Side-chain swaps in a nanobody against an Actinomycetes CoA-binding domain-containing protein

The target is a CoA-binding domain-containing protein from Actinomycetes, or possibly one domain of it: MTATDDLIERILRDYDTITVVGASVDPAKAAHDVPAYMQHRGWRIIPVNPHADEILGEPVYRTLADVPEQVGLVDVFRPAEFTPDIARQAVAAGATALWLQLGIRSAEAREIAESAGLLYVEDRCLIIEQRRTQISRRSA

The starting nanobody, numbered sequentially rather than by an antibody scheme: QLQLVESGGGLVQAGGSMRLSCAASGTIDIFVTGWHRQAPGKQRELVAKIYLDVTLEDDSVKGRFTISRDNTKNTVYLQMNSLKVEDTAVYYCAAREFGSDEFAYWGQGTQVTVSS

The predicted pose of the binder on its target:
Amino acid sequence: MTATDDLIERILRDYDTITVVGASVDPAKAAHDVPAYMQHRGWRIIPVNPHADEILGEPVYRTLADVPEQVGLVDVFRPAEFTPDIARQAVAAGATALWLQLGIRSAEAREIAESAGLLYVEDRCLIIEQRRTQISRRSA
Amino acid sequence: QLQLVESGGGLVQAGGSMRLSCAASGTIDIFVTGWHRQAPGKQRELVAKIYLDVTLEDDSVKGRFTISRDNTKNTVYLQMNSLKVEDTAVYYCAAREFGSDEFAYWGQGTQVTVSS
Repeated sequence: MTATDDLIERILRDYDTITVVGASVDPAKAAHDVPAYMQHRGWRIIPVNPHADEILGEPVYRTLADVPEQVGLVDVFRPAEFTPDIARQAVAAGATALWLQLGIRSAEAREIAESAGLLYVEDRCLIIEQRRTQISRRSA
Repeated sequence: QLQLVESGGGLVQAGGSMRLSCAASGTIDIFVTGWHRQAPGKQRELVAKIYLDVTLEDDSVKGRFTISRDNTKNTVYLQMNSLKVEDTAVYYCAAREFGSDEFAYWGQGTQVTVSS
């Protein structure tokens, strides 16, 4: 059990809502499958996407700033070069955790998030970690 | 390397049923697995996928095709009912890792031919 694994378990236990930057309507994409799976396991999904009106039965917001409620966990499906700006947006929105999905790493995004006190995970898949930990929110 | 082998294809009359199988060389419960099909002259299209306890069937086959799996046998199935001539295609089993947008592991395909 690593320090990162302990952090991941804390995030899965403490957040019941996931704000997904780069959520997709396309069922062939991980940016659809991962939020769909987490929703199936009882997490509430707030999709952020520049074009779609609805994803997974949820209304879609154009940016993090447009989300009309407190943002907690931000989950990112965007290329690494966009993630420092997303980290800045997450901090400005009052987020408390930032998660970059599998294959997405950014030293700059990490520095921005951690300097602001956010919990930070990169290069990990929420499905894989939910399976490993067996943490679920469906009983609520 | 995960290897996938399809079976169960062949000739069937319209309105009939057929079950395709995809045997995997290793554990499949850690993959998104699915069936694609390619009709002559058409692009390959996703027909159904399964990962963990989630399934999805494309709208064109919803209600007629059902994907399932047996993790103890490392096998994915496609049950095809109420078959139509337009379902005629080569059917491919495919798999991708969670978090990937790309199906990296493919079978060789099995022909399904639906006659009127």

All structures and binding changes described here are computational predictions, not experimental observations.

The first step is Val54Tyr in the binder's CDR2, where valine rests against target His40. Compared with the starting sequence, the swap is predicted to enhance affinity. Tyrosine keeps the His40 contact and also reaches target Ala36 and Tyr37, so the larger ring probably helps by covering more of this helical surface. The variant becomes the parent sequence, on which the next swap is made.

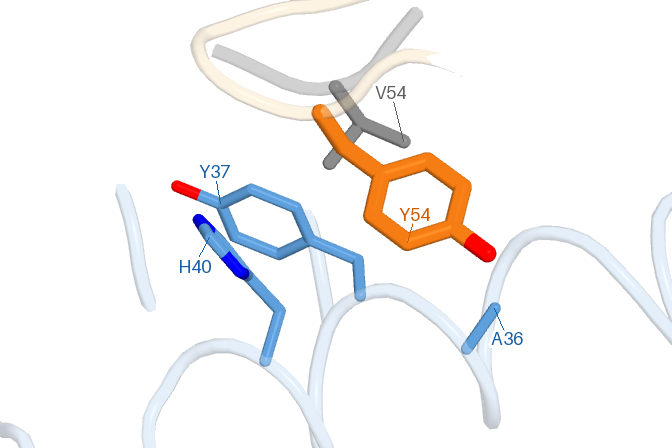
Val54Tyr beside target Ala36, Tyr37 and His40, with the old side chain in gray, the new one in orange and target residues in blue. Dashes in these pictures mark polar contacts in a single prediction; a bond that most other predictions lack is treated as absent in the text.

Arg96Asn changes a CDR3 arginine that forms a salt bridge with target Asp33 and a hydrogen bond to the backbone of target Ala28. Introducing it is expected to lower binding, and Arg96 stays. The variant cannot be placed reliably on the target, but a short, neutral asparagine presumably lacks both the reach and the charge for those interactions.

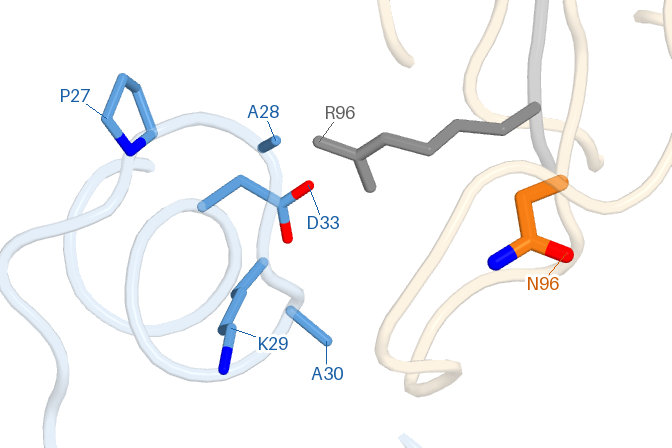
Arg96Asn with target Pro27, Ala28, Lys29, Ala30 and Asp33.

Val32Gly removes a CDR1 side chain that only grazes target Asp33. With glycine in place, the binder is predicted to bind far worse, and the swap is dropped. No dependable bound structure emerges, and so faint a contact does not explain the loss. Valine may instead support the shape of the binding loops, which a flexible glycine could loosen.

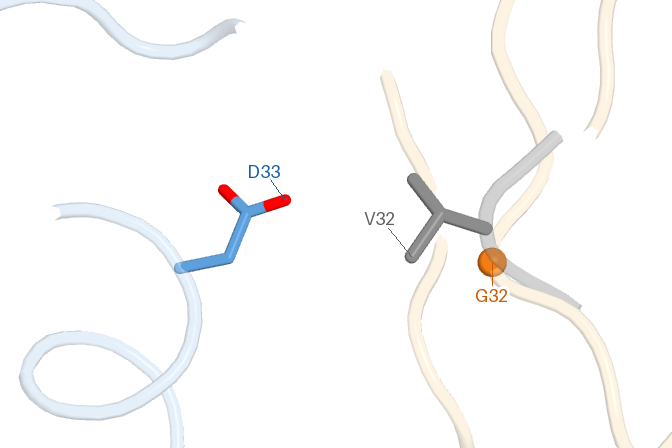
Val32Gly next to target Asp33.

Also in CDR1, Asp29Ser replaces a residue that holds target Arg131 through a salt bridge and a hydrogen bond from its own backbone. In the prediction, this swap seems unfavorable to binding, so the parent sequence keeps Asp29. Serine's contacts are uncertain, though losing a negative charge beside the arginine is a likely cause.

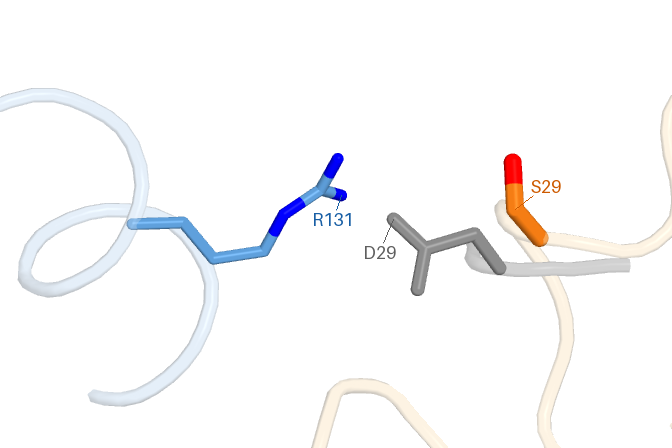
Asp29Ser next to target Arg131.

The next step, Asp101Trp, alters a CDR3 aspartate that lies against target Lys29 and hydrogen-bonds to the backbone of target Ala30. The variant's modelled engagement with the target fades, and it is set aside. Where the tryptophan would sit is unclear. Its bulky ring cannot accept a hydrogen bond as a carboxylate does, which may matter along this target loop.

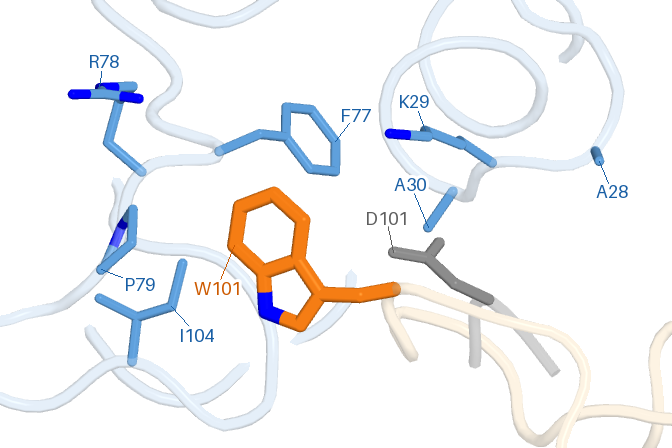
Asp101Trp with target Ala28, Lys29, Ala30, Phe77, Arg78, Pro79 and Ile104.

Asp101Glu lengthens that same aspartate, beside target Lys29 and Ala30, by one carbon. Relative to the parent sequence, it is predicted to reduce affinity, and Asp101 stays. There is no trustworthy placement for this variant either. Since glutamate retains the charge, the two swaps together suggest that the backbone hydrogen bond depends on aspartate's compact geometry.

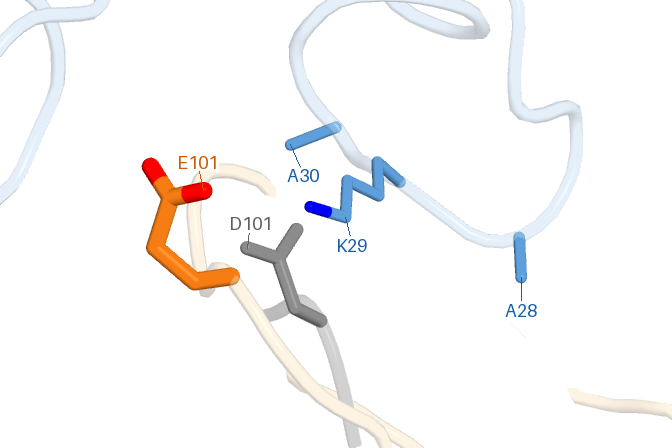
Asp101Glu with target Ala28, Lys29 and Ala30.

Tyr51Trp enlarges a CDR2 residue that sits against target Asp33, Tyr37 and Ile127 and donates a hydrogen bond to the Asp33 backbone. Introducing tryptophan is expected to weaken binding, so it is not kept. Its contacts cannot be assigned with confidence, but the double ring may be too wide for the space between these helical residues.

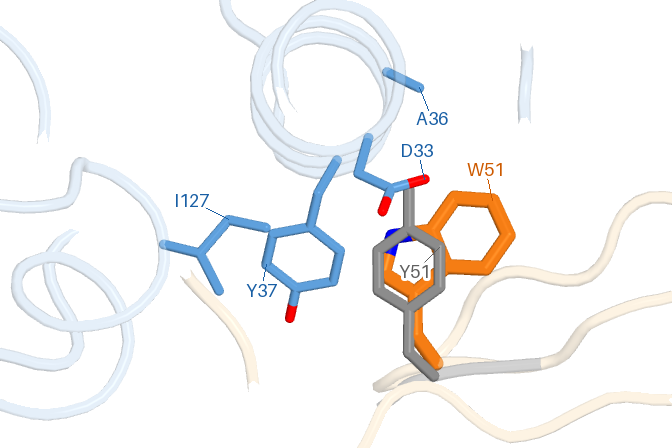
Tyr51Trp, laid onto the parent sequence's pose, with target Asp33, Ala36, Tyr37 and Ile127.

Gly99Leu adds a side chain in CDR3, where glycine just brushes target Ala30. With leucine there, the binder is computed to bind much worse, and glycine is retained. The bound arrangement is unresolved, leaving the cause open. Leucine could crowd the target, or the loop may need a backbone turn that glycine makes more easily.

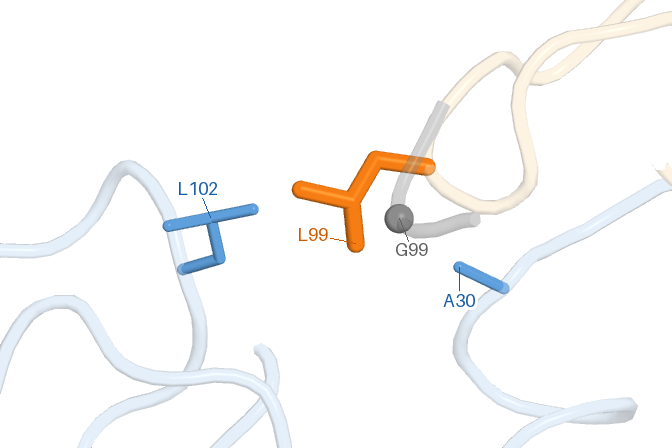
Gly99Leu with target Ala30 and Leu102.

Tyr51Gly takes away the CDR2 ring that touches target Asp33, Tyr37 and Ile127, along with its hydrogen-bonding hydroxyl. Placed in the parent sequence, it appears strongly unfavorable to predicted binding and is discarded. The model settles on no clear complex. Glycine probably leaves a gap where the side chain covered nonpolar target surface, and it may also make CDR2 floppier.

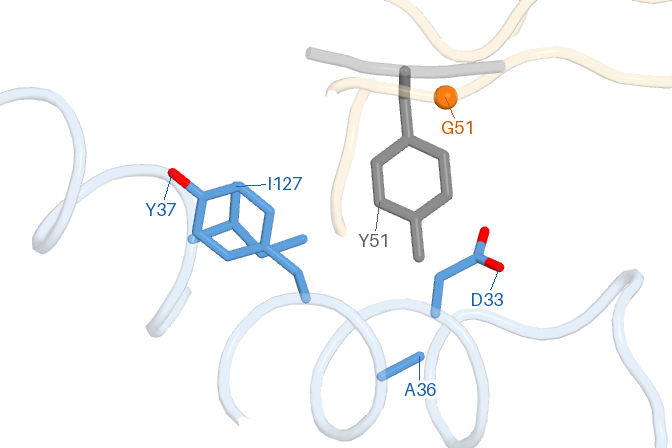
Tyr51Gly with target Asp33, Ala36, Tyr37 and Ile127.

Asp53Glu extends a CDR2 acid that hydrogen-bonds to target His40 and forms a salt bridge with target Arg41. The variant's predicted engagement falls sharply, and Asp53 remains. Without a reliable structure the reason is a guess, but the extra carbon may carry the carboxylate past the spot where it can meet both partners.

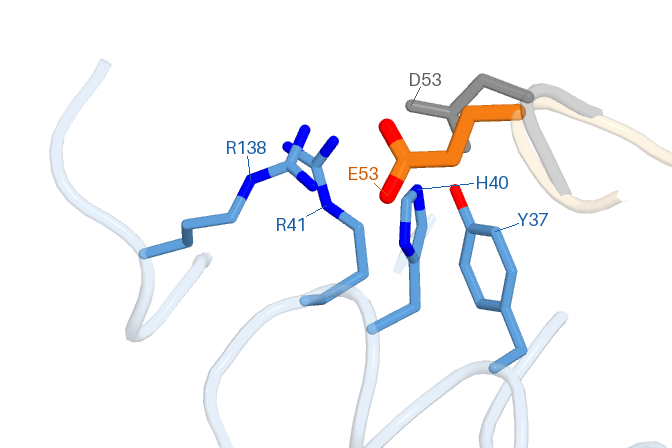
Asp53Glu, laid onto the parent sequence's pose, with target Tyr37, His40, Arg41 and Arg138.

Ile30Asp puts an acid in CDR1, where isoleucine makes only glancing contact with target Arg131. Compared with the parent sequence, it is predicted to enhance affinity. The new aspartate forms a salt bridge with Arg131, and elsewhere binder Lys49 gains a hydrogen bond to target His32. A carboxylate likely suits the positively charged arginine better than a loosely placed hydrocarbon does. Asp30 joins Tyr54 in the parent sequence.

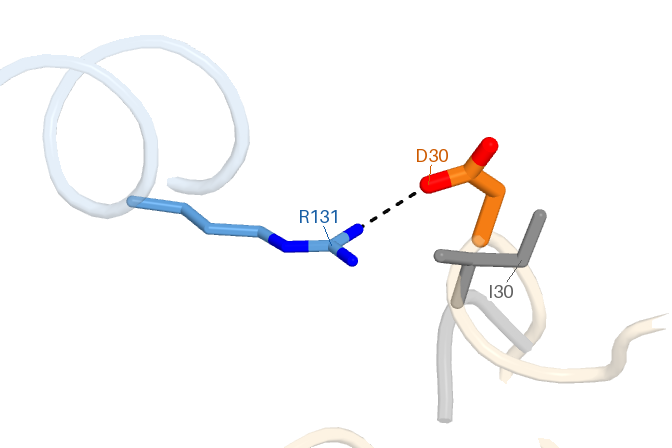
Ile30Asp next to target Arg131.

Ser100Tyr replaces a CDR3 serine that scarcely meets target Ala30. Introducing the ring is expected to leave binding about where it was. Tyrosine leans on target Leu102, but this added contact apparently gains too little to matter, perhaps because holding a large side chain still has its own cost. The parent sequence keeps Ser100.

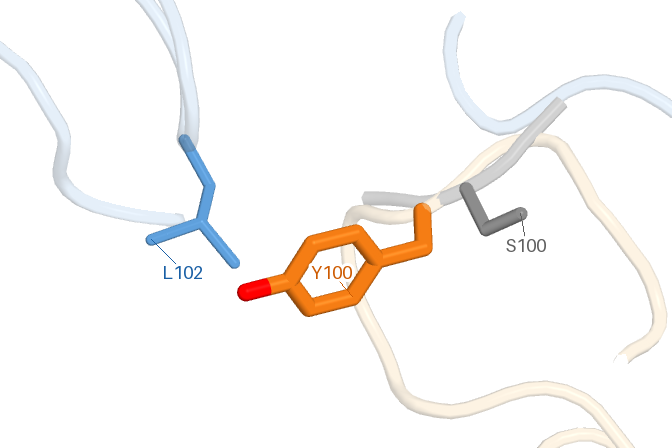
Ser100Tyr next to target Leu102.

Tyr51Leu puts an aliphatic side chain in place of the CDR2 tyrosine that contacts target Asp33, Tyr37 and Ile127 and hydrogen-bonds to the Asp33 backbone. With this swap, the binder plausibly binds better, according to the model. Leucine touches the same residues without the hydrogen bond, so that bond seems dispensable. Taken with the tryptophan and glycine results, this suggests a site that prefers a medium-sized nonpolar side chain. Leu51 is carried forward.

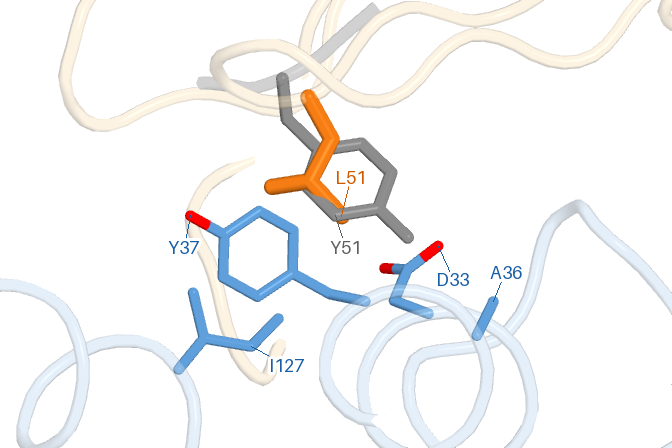
Tyr51Leu with target Asp33, Ala36, Tyr37 and Ile127.

Arg96Ile returns to the CDR3 arginine, which in the current parent sequence hydrogen-bonds to the backbones of target Pro27 and Ala28, lies against Ala28 and pairs with target Asp33. The swap seems highly unfavorable to computed binding and is not adopted. Isoleucine finds no lasting contact with the target, and the bond from binder Lys49 to target His32 also disappears. A short hydrocarbon presumably cannot stand in for arginine in this polar network.

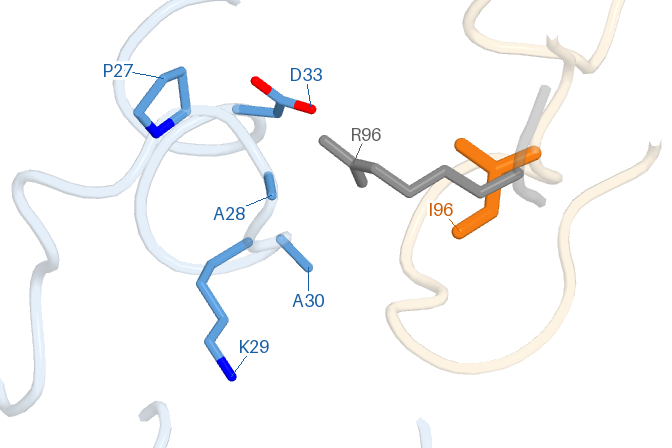
Arg96Ile with target Pro27, Ala28, Lys29, Ala30 and Asp33.

Leu51Ile moves the branch point of the CDR2 side chain nestled against target Asp33, Tyr37 and Ile127. The variant's engagement is predicted to intensify. Isoleucine meets the same target residues, while binder Leu56 loses its contact with target Pro27, so the contacts alone do not account for the gain. Branching nearer the backbone may fit the site more closely or steady the local strand. Ile51 enters the parent sequence.

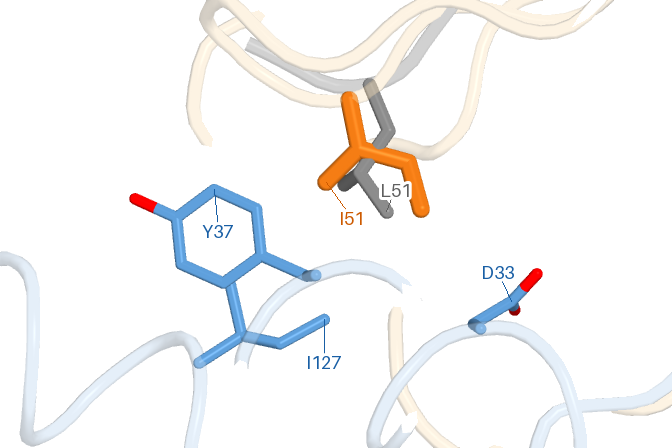
Leu51Ile with target Asp33, Tyr37 and Ile127.

Arg96Leu exchanges the CDR3 arginine that links to target Pro27, Ala28 and Asp33 for leucine. Against the parent sequence, it is predicted to reduce affinity, and arginine stays. Leucine makes no consistent target contact. Binder Leu46 also parts from target Pro27, binder Lys49 loses its hydrogen bond to target His32, and the backbone of binder Asp53 loses its bond to target His40. Asparagine, isoleucine and leucine all lack arginine's length and positive charge, which is the likely common cause.

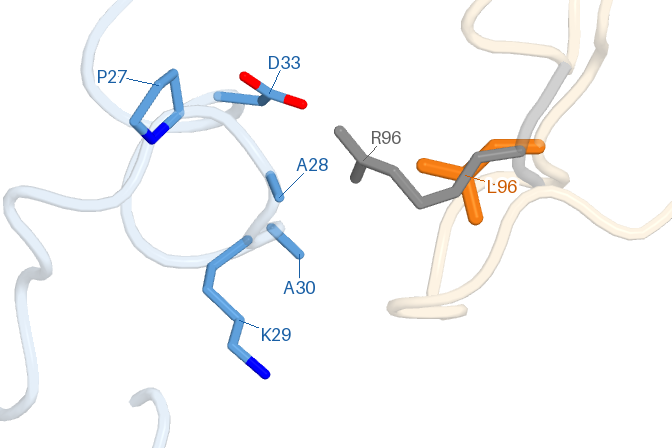
Arg96Leu with target Pro27, Ala28, Lys29, Ala30 and Asp33.

Phe98Tyr adds a hydroxyl to the CDR3 ring that covers target Ile127 and Ile128. Introducing it is expected to leave binding intact. Tyrosine covers the same isoleucines, suggesting that the ring does the work and the hydroxyl adds little. The parent sequence retains Phe98.

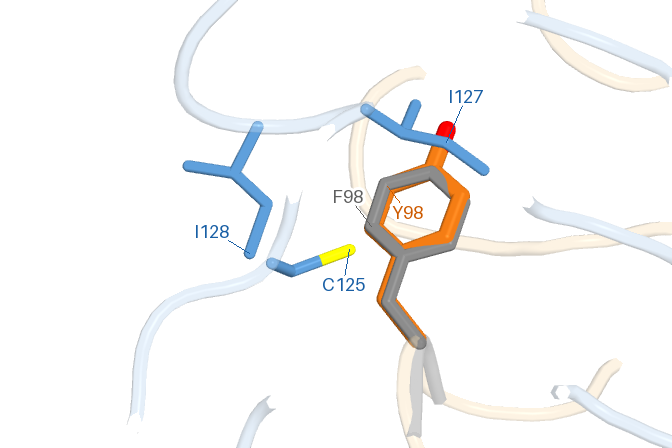
Phe98Tyr with target Cys125, Ile127 and Ile128.

Leu52Met changes a CDR2 leucine that rests on target Tyr37 and Arg131. With methionine in place, the binder is predicted to bind about the same. Both contacts persist, although the backbone hydrogen bond from binder Asp53 to target His40 is lost. The similar size and nonpolar character of the two side chains probably let either one serve. Leu52 stays.

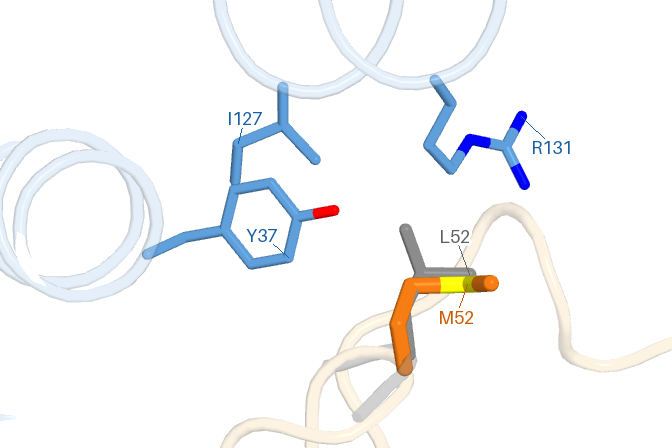
Leu52Met with target Tyr37, Ile127 and Arg131.

The best design overall carries Ile30Asp, Tyr51Ile (reached through leucine) and Val54Tyr. It is predicted to bind far better than the starting nanobody, and its interface is modelled with confidence.

Its sequence is: QLQLVESGGGLVQAGGSMRLSCAASGTIDDFVTGWHRQAPGKQRELVAKIILDYTLEDDSVKGRFTISRDNTKNTVYLQMNSLKVEDTAVYYCAAREFGSDEFAYWGQGTQVTVSS

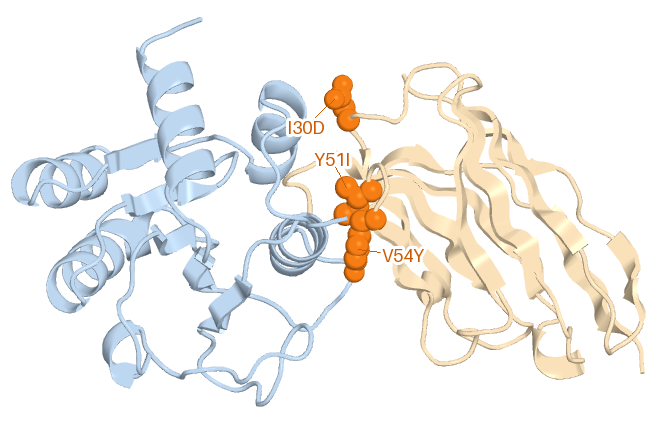
The whole final complex, with the target in pale blue, the binder in pale orange and the side chains that differ from the start as orange spheres.

The predictions favor a binder that combines well-sized nonpolar side chains with precisely placed charges. At binder position 51, facing target Asp33, Tyr37 and Ile127, isoleucine does best, followed by leucine and then tyrosine. Position 54 favors tyrosine over valine for covering target Ala36 and His40. Position 52 accepts leucine or methionine against target Tyr37 and Arg131, and position 98 accepts phenylalanine or tyrosine over target Ile127 and Ile128.

Among the charges, the predictions favor binder Arg96 for target Asp33 and the nearby loop backbone. Binder Lys49 also pairs with that aspartate and, with framework Leu46, touches target Pro27, though neither position is varied here. Aspartate is preferred at binder position 53 for target His40 and Arg41, at 101 for the backbone of target Ala30, and at 29 and 30 near target Arg131. In the final design, binder Asp30 holds the salt bridge to that arginine while Asp29 bonds through its backbone.

The changes to avoid in the binder, by these predictions, are shorter neutral residues at 96, glutamate at 53 or 101, serine at 29, tryptophan at 51 or 101, and glycine at 51. Binder Val32 and Gly99 are also best left alone: they hardly contact the target, yet the swap tried at each brings a large predicted loss.